The target is the sulfur carrier protein ThiS from Planctomycetaceae.

Target sequence: MAELNAQQSPGEIVVTINSQERSLPVEMNLTQLIELLKLEPRYLAIELNGQVISRKLHATTRLTEGDVLEVVTLVGGG

Starting nanobody, numbered sequentially along the chain: QVQLVESGGGLVQPGGSLRLSCAASGFTISDAFNSWVRQAPGEGFEWVSSITSDGTRYDGDSAKGRFTTSRDDAKNTLYLQMSNLQPEDTGVYYCATLRPTGFLDFTVSWGQGTQVTVSS

Computed backbone of the complex, before any changes:
């Protein structure tokens, strides 16, 4: 596709979540993302750019353009 | 069709107040994660504040103590109450809605923006 994971709206960044590209407003943190996705933080782990981000740091970890997240459920596999 | 229409912007003096509105159609605003984002002239975009589907608010550093995001579910409308406005608050204010569509999946829709100008 000759153009098209492009950010098309004001104030978006593009990140990858479990190998899928997603557009998000700038400056969302991991707590906000978890809330948007309706997930329970106690039952998951978040890996950001190859590093596990502990739950206590979710609210201070902001997403930026090109970030790669892996959301891993407590009962992994799938 | 999902639409968001911002209004309420305008010219105000420093120290003044404005209430911005974002009227939503095509979906129920209380089912979504909603945000305000702004862009000053010649600058990048800055997140202002958000309100979750259950009503929890998240404020950016520029909003703390001065701006309040709220929602009127009967009118399907998001609000940003701004007080003590300063020239650095000048910019175009956009609302954005993020609606979950499945596991780890969601859509984003944006309004057209409303201009806020703070000058003496």

All structures and effects on binding described here are computed, not measured.

## Candidate 1: position 104

The CDR3 edit p.Leu104Phe is predicted to bind far worse than the starting design. The binder's Leu104 rests against target Asn18 and Val71, whereas the phenylalanine version has no reliable placement on the target. A rigid ring may not fit where the smaller, branched leucine does. The starting design remains the incumbent.

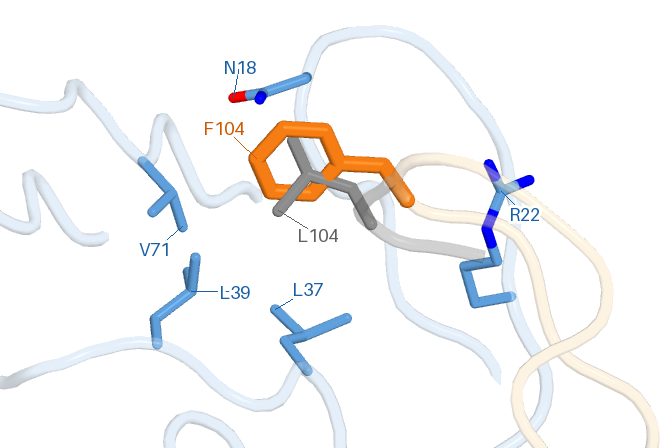
The edit p.Leu104Phe, with the old side chain in gray, the new one in orange, and target residues including Asn18 and Val71 in blue. These views use one predicted model apiece and draw its polar contacts as dashes; the description keeps to bonds found in a majority of the models.

## Candidate 2: position 52

With p.Thr52Arg in CDR2, predicted binding is much weaker. The binder's Thr52 lies against Glu35 on the target helix, so arginine looks like a natural charge partner. Yet no convincing complex emerges, perhaps because the site lacks room for a long side chain. The edit is dropped.

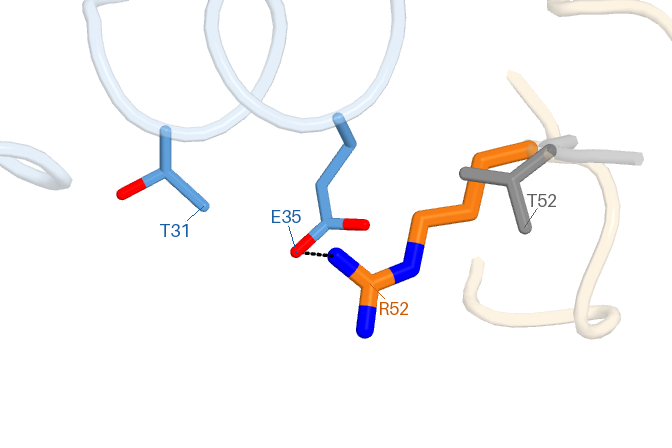
The edit p.Thr52Arg beside target Thr31 and Glu35.

## Candidate 3: positions 50, 103 and 104

Together, p.Ser50Gly, p.Phe103Trp and p.Leu104Arg are computed to be strongly unfavorable. In the incumbent, Ser50 grazes target Gln32, Phe103 meets Thr73, and Leu104 covers Asn18 and Val71. The candidate's binding geometry is uncertain. A charge beside the nonpolar Val71 could be costly, but the edits cannot be separated, and none is kept.

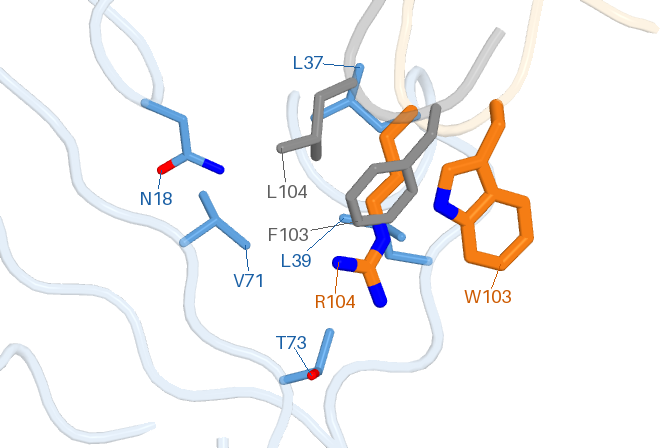
The edits p.Leu104Arg and p.Phe103Trp near target Asn18, Val71 and Thr73.

## Candidate 4: positions 33, 104 and 106

The combination of p.Phe33Leu, p.Leu104Arg and p.Phe106Tyr is expected to hurt badly. The binder's Phe33, in CDR1, sits on target Met28, Gln32 and Leu36, while its Phe106, in CDR3, meets Arg22, Leu24, Leu36 and Leu37. The edits shrink one ring and add polarity at the other two sites, and no dependable pose results. Blame cannot be assigned to any one, and the incumbent stands.

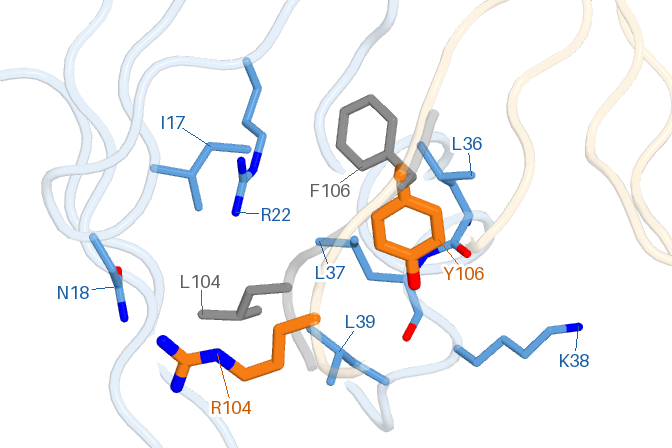
The edits p.Phe106Tyr and p.Leu104Arg, laid onto the incumbent's pose, near target Asn18, Arg22, Leu36 and Leu37.

## Candidate 5: position 33

On its own, p.Phe33Trp is predicted to bind far worse. Tryptophan keeps phenylalanine's contacts with target Met28, Gln32 and Leu36 and reaches Glu35, which the binder's Tyr58 now also leans on. However, binder Leu98 loses Met28. The larger ring may disturb neighboring packing, though the contacts hardly explain so large a loss. Phenylalanine stays.

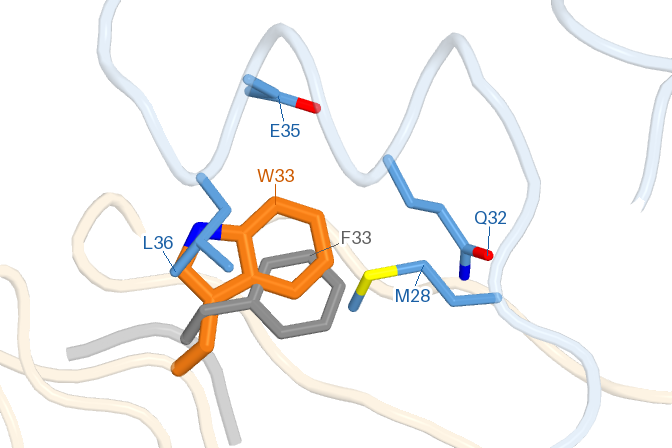
The edit p.Phe33Trp with target Met28, Gln32, Glu35 and Leu36.

## Candidate 6: position 33

The edit p.Phe33Gly also leaves predicted binding much weaker. Glycine has no side chain to cover target Met28, Gln32 and Leu36, and the binder cannot be placed with confidence. Taken with the tryptophan result, this suggests a site that needs filling, but only to about phenylalanine's size. The incumbent is unchanged.

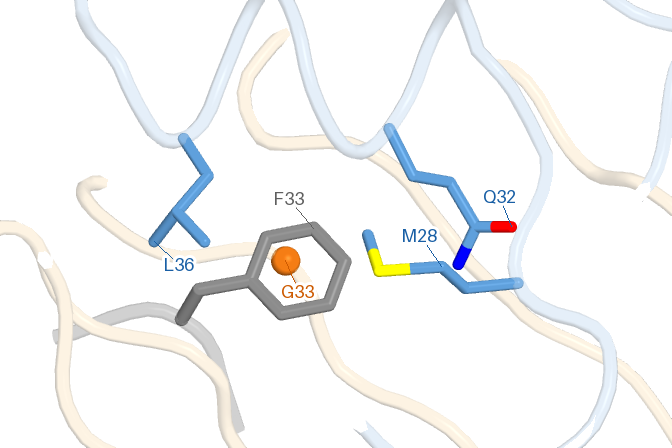
The edit p.Phe33Gly facing target Met28, Gln32 and Leu36.

## Candidate 7: positions 33, 104 and 106

Combining p.Phe33Ile, p.Leu104Met and p.Phe106Asn is computed to be highly unfavorable. Both rings that meet target Leu36 disappear, and the modelled complex is unreliable. Asparagine is plausibly a poor partner for the target's leucines, but neither it nor the other edits can be judged individually. All are discarded.

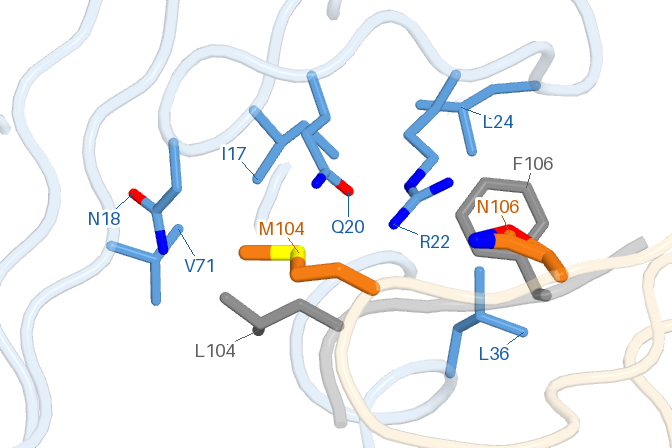
The edits p.Phe106Asn and p.Leu104Met near target Asn18, Arg22, Leu24, Leu36 and Val71.

## Candidate 8: position 104

The single edit p.Leu104Trp is expected to hurt severely. As with phenylalanine, replacing the leucine against target Asn18 and Val71 leaves no trustworthy pose. Both aromatic results suggest that shape matters here as well as hydrophobicity. Leucine is retained.

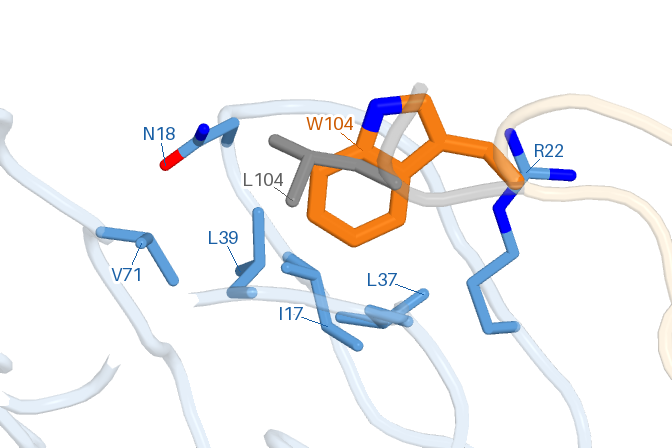
The edit p.Leu104Trp among target Asn18, Leu37, Leu39 and Val71.

## Candidate 9: positions 33, 98 and 105

A candidate carrying p.Phe33Leu, p.Leu98Trp and p.Asp105Ala is predicted to bind worse. The binder's Leu33 keeps target Leu36 but gives up Met28 and Gln32. In CDR3, Trp98 also loses Met28, while gaining Leu24 and a hydrogen bond to the Ser23 backbone. Ala105 cannot form aspartate's salt bridge with target Arg22.

Elsewhere, binder Val108 gains Glu12, but framework Trp47 loses its backbone hydrogen bond to Glu27 and Trp110 leaves Pro25. The losses seem to outweigh the gains, with no single cause isolated, and the set is dropped.

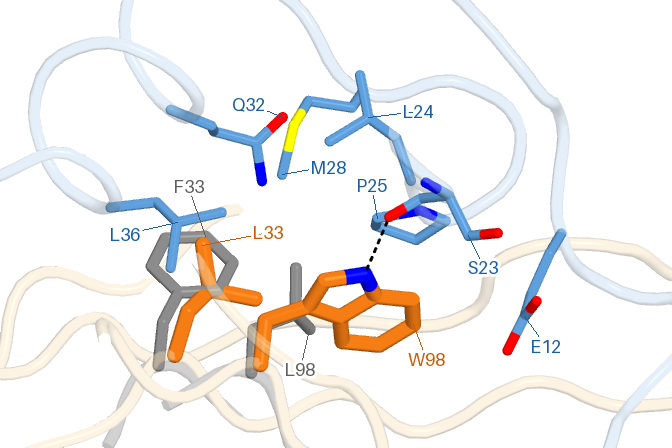
The edits p.Leu98Trp and p.Phe33Leu with target Ser23, Leu24, Pro25, Met28, Gln32 and Leu36.

## Candidate 10: position 52

Predicted binding is far weaker with p.Thr52Glu. The edit puts a negative charge beside target Glu35, already close to the binder's Asp54, and no well-defined complex forms. Repulsion may contribute, but since arginine also fares badly, length or charge of either sign is the likelier problem. The incumbent holds.

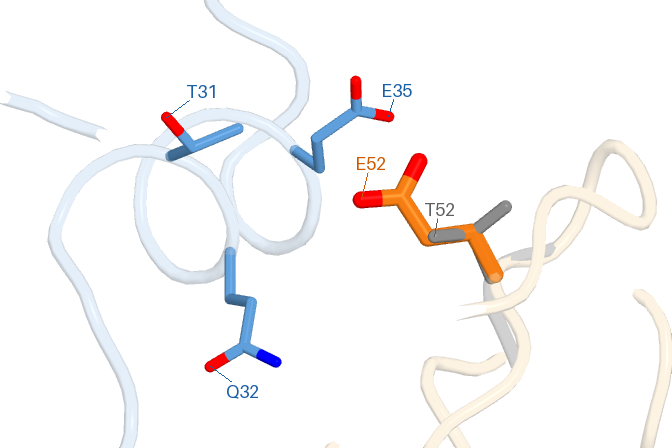
The edit p.Thr52Glu, laid onto the incumbent's pose, near target Thr31, Gln32 and Glu35.

## Candidate 11: position 108

The CDR3 edit p.Val108Leu is expected to help. Valine only brushes target Glu12 and Ser23, whereas leucine settles against both and extends to Leu24 and Pro25. Its extra reach appears to close a gap over these strand residues.

Nearby packing shifts too: binder Leu98 gains Leu24, Phe106 gains Ile17, and Pro100 trades Lys38 for Leu36. This candidate becomes the incumbent.

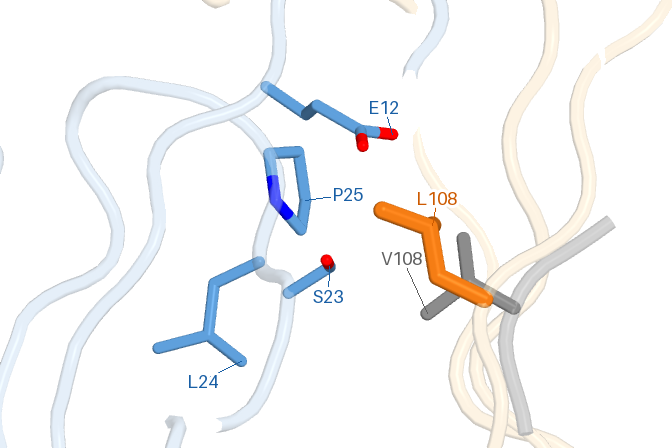
The edit p.Val108Leu against target Glu12, Ser23, Leu24 and Pro25.

## Candidate 12: positions 56, 105 and 108

The set p.Thr56Asn, p.Asp105Trp and p.Leu108Asn is predicted to bind far worse than the new incumbent. Hydrogen bonds appear from binder Asn56 to target Glu35 and from Asn108 to the Ser23 backbone. However, leucine's packing at 108 is gone, Trp105 touches Arg22 without a salt bridge, and binder Leu98 loses Leu24 and Met28. The new bonds apparently cannot repay these combined losses, so Leu108 stays and the set is rejected.

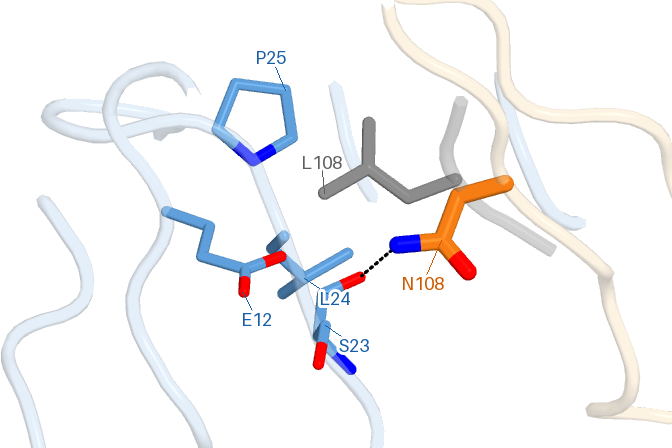
The edit p.Leu108Asn beside target Glu12, Ser23, Leu24 and Pro25.

## Candidate 13: position 53

In CDR2, p.Ser53Arg is computed to be unfavorable. The incumbent's serine only skims target Lys38. Arginine forms a salt bridge with Glu35 and a hydrogen bond to its backbone, but also lies against the positively charged Lys38. That repulsion may outweigh the new pairing, and serine is kept.

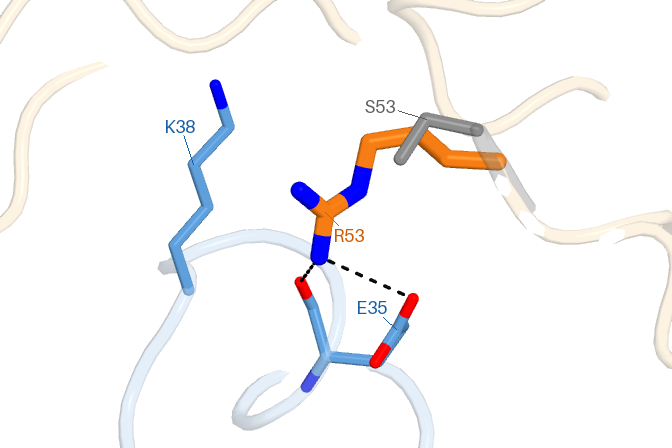
The edit p.Ser53Arg with target Glu35 and Lys38.

## Candidate 14: positions 32, 52 and 100

With p.Ala32Ser, p.Thr52Ser and p.Pro100Leu, predicted binding is stronger. Binder position 32 has no stable target contact before or after, and position 52 remains at the fringe of Glu35. In CDR3, Pro100 lay on target Leu36, while Leu100 reaches Leu37 and Lys38. Binder Phe33 also gains Glu35.

Leucine suits the nonpolar surface at the helix end, including lysine's hydrocarbon stem, but its contribution is not isolated. All three edits pass into the new incumbent.

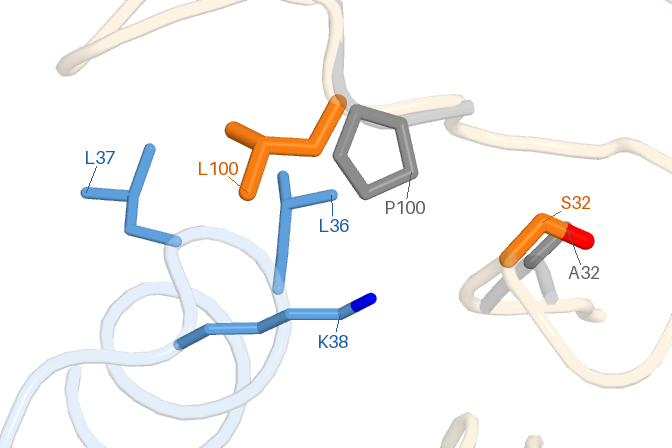
The edits p.Pro100Leu and p.Ala32Ser, with target Leu36, Leu37 and Lys38.

## Candidate 15: position 106

The edit p.Phe106Ile is expected to hurt greatly. Phenylalanine spans target Ile17, Arg22, Leu24, Leu36 and Leu37, linking strands to helix. Isoleucine retains only Arg22 and Leu36, and binder Phe33 loses Glu35. Hydrophobicity seems insufficient without the ring's breadth, so the incumbent stands.

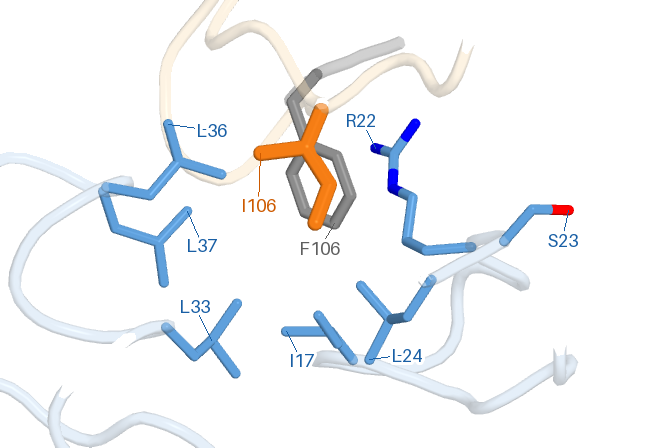
The edit p.Phe106Ile among target Ile17, Arg22, Leu24, Leu36 and Leu37.

## Candidate 16: positions 52, 100 and 108

Restoring starting residues through p.Ser52Thr, p.Leu100Pro and p.Leu108Val makes predicted binding much weaker. Thr52 stays marginal at target Glu35, Pro100 keeps Lys38 but not Leu37, and Val108 withdraws from Leu24 and Pro25. Binder Leu98 also loses Leu24, and Leu104 loses Leu37.

This agrees with the earlier gain from Leu108 and suggests that Ser32, the only edit left, achieves little alone. The reversions are not kept.

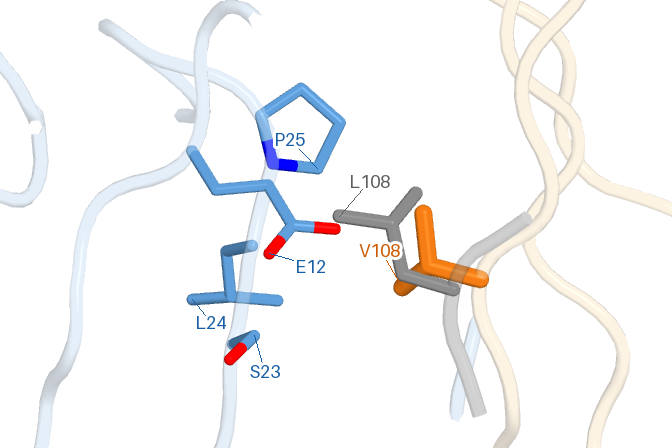
The edit p.Leu108Val facing target Glu12, Ser23, Leu24 and Pro25.

## Candidate 17: position 108

With p.Leu108Phe, the design is predicted to bind worse. Phenylalanine meets the same target residues as leucine, Glu12 and Ser23 through Pro25, and binder Ser52 gains a hydrogen bond to Glu35. But framework Trp110 loses its packing on Gly11 and Glu12 and its hydrogen bond to Glu12. The ring may crowd this neighbor, and leucine remains.

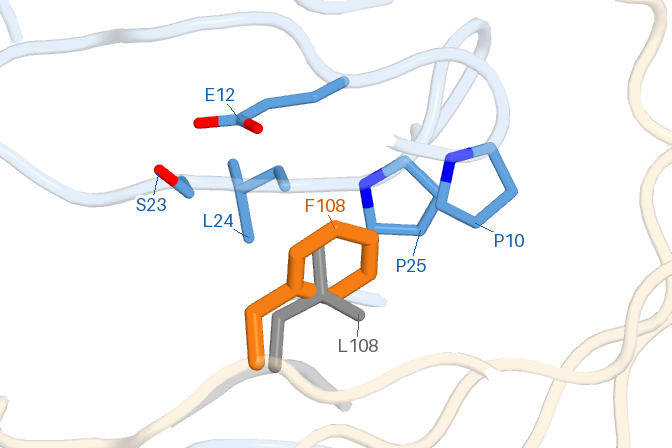
The edit p.Leu108Phe with target Pro10, Glu12, Ser23, Leu24 and Pro25.

## The resulting design

Candidate 14 is the best overall, carrying p.Ala32Ser, p.Thr52Ser, p.Pro100Leu and p.Val108Leu. It is predicted to bind far better than the starting design, with a confidently modelled interface.

Final sequence: QVQLVESGGGLVQPGGSLRLSCAASGFTISDSFNSWVRQAPGEGFEWVSSISSDGTRYDGDSAKGRFTTSRDDAKNTLYLQMSNLQPEDTGVYYCATLRLTGFLDFTLSWGQGTQVTVSS

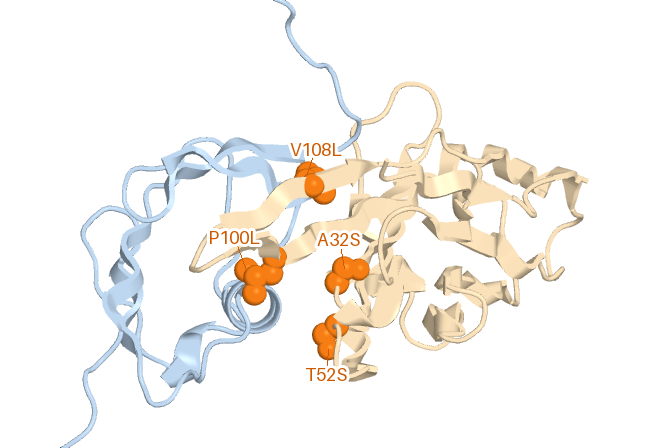
The whole final complex, with the target pale blue, the binder pale orange, and side chains that differ from the start as orange spheres.

## What the target wants

The predictions favor closely fitted nonpolar side chains over the target's helix and adjoining strands. Single edits support phenylalanine at binder position 33, over target Met28 and Leu36, and at 106, between Ile17, Leu24 and Leu37. They support leucine at 104, beside Val71, and at 108, where valine seems too short and phenylalanine too bulky. Leu100 and Ser52 are favored only as part of a group.

The final model also rests on binder Leu98 against target Leu24, Pro25 and Met28, and on Asp105 pairing with Arg22, though neither is tested alone. Framework Phe45, Trp47 and Trp110 cover the target's Ser9 to Glu12 and Pro25 to Glu27 stretches.

The predictions argue against rings at 104, tryptophan or glycine at 33, isoleucine at 106, long charged residues at 52, and arginine at 53 beside target Lys38. They favor preserving the packing, since added hydrogen bonds and salt bridges repeatedly fail to compensate for what is disturbed around them.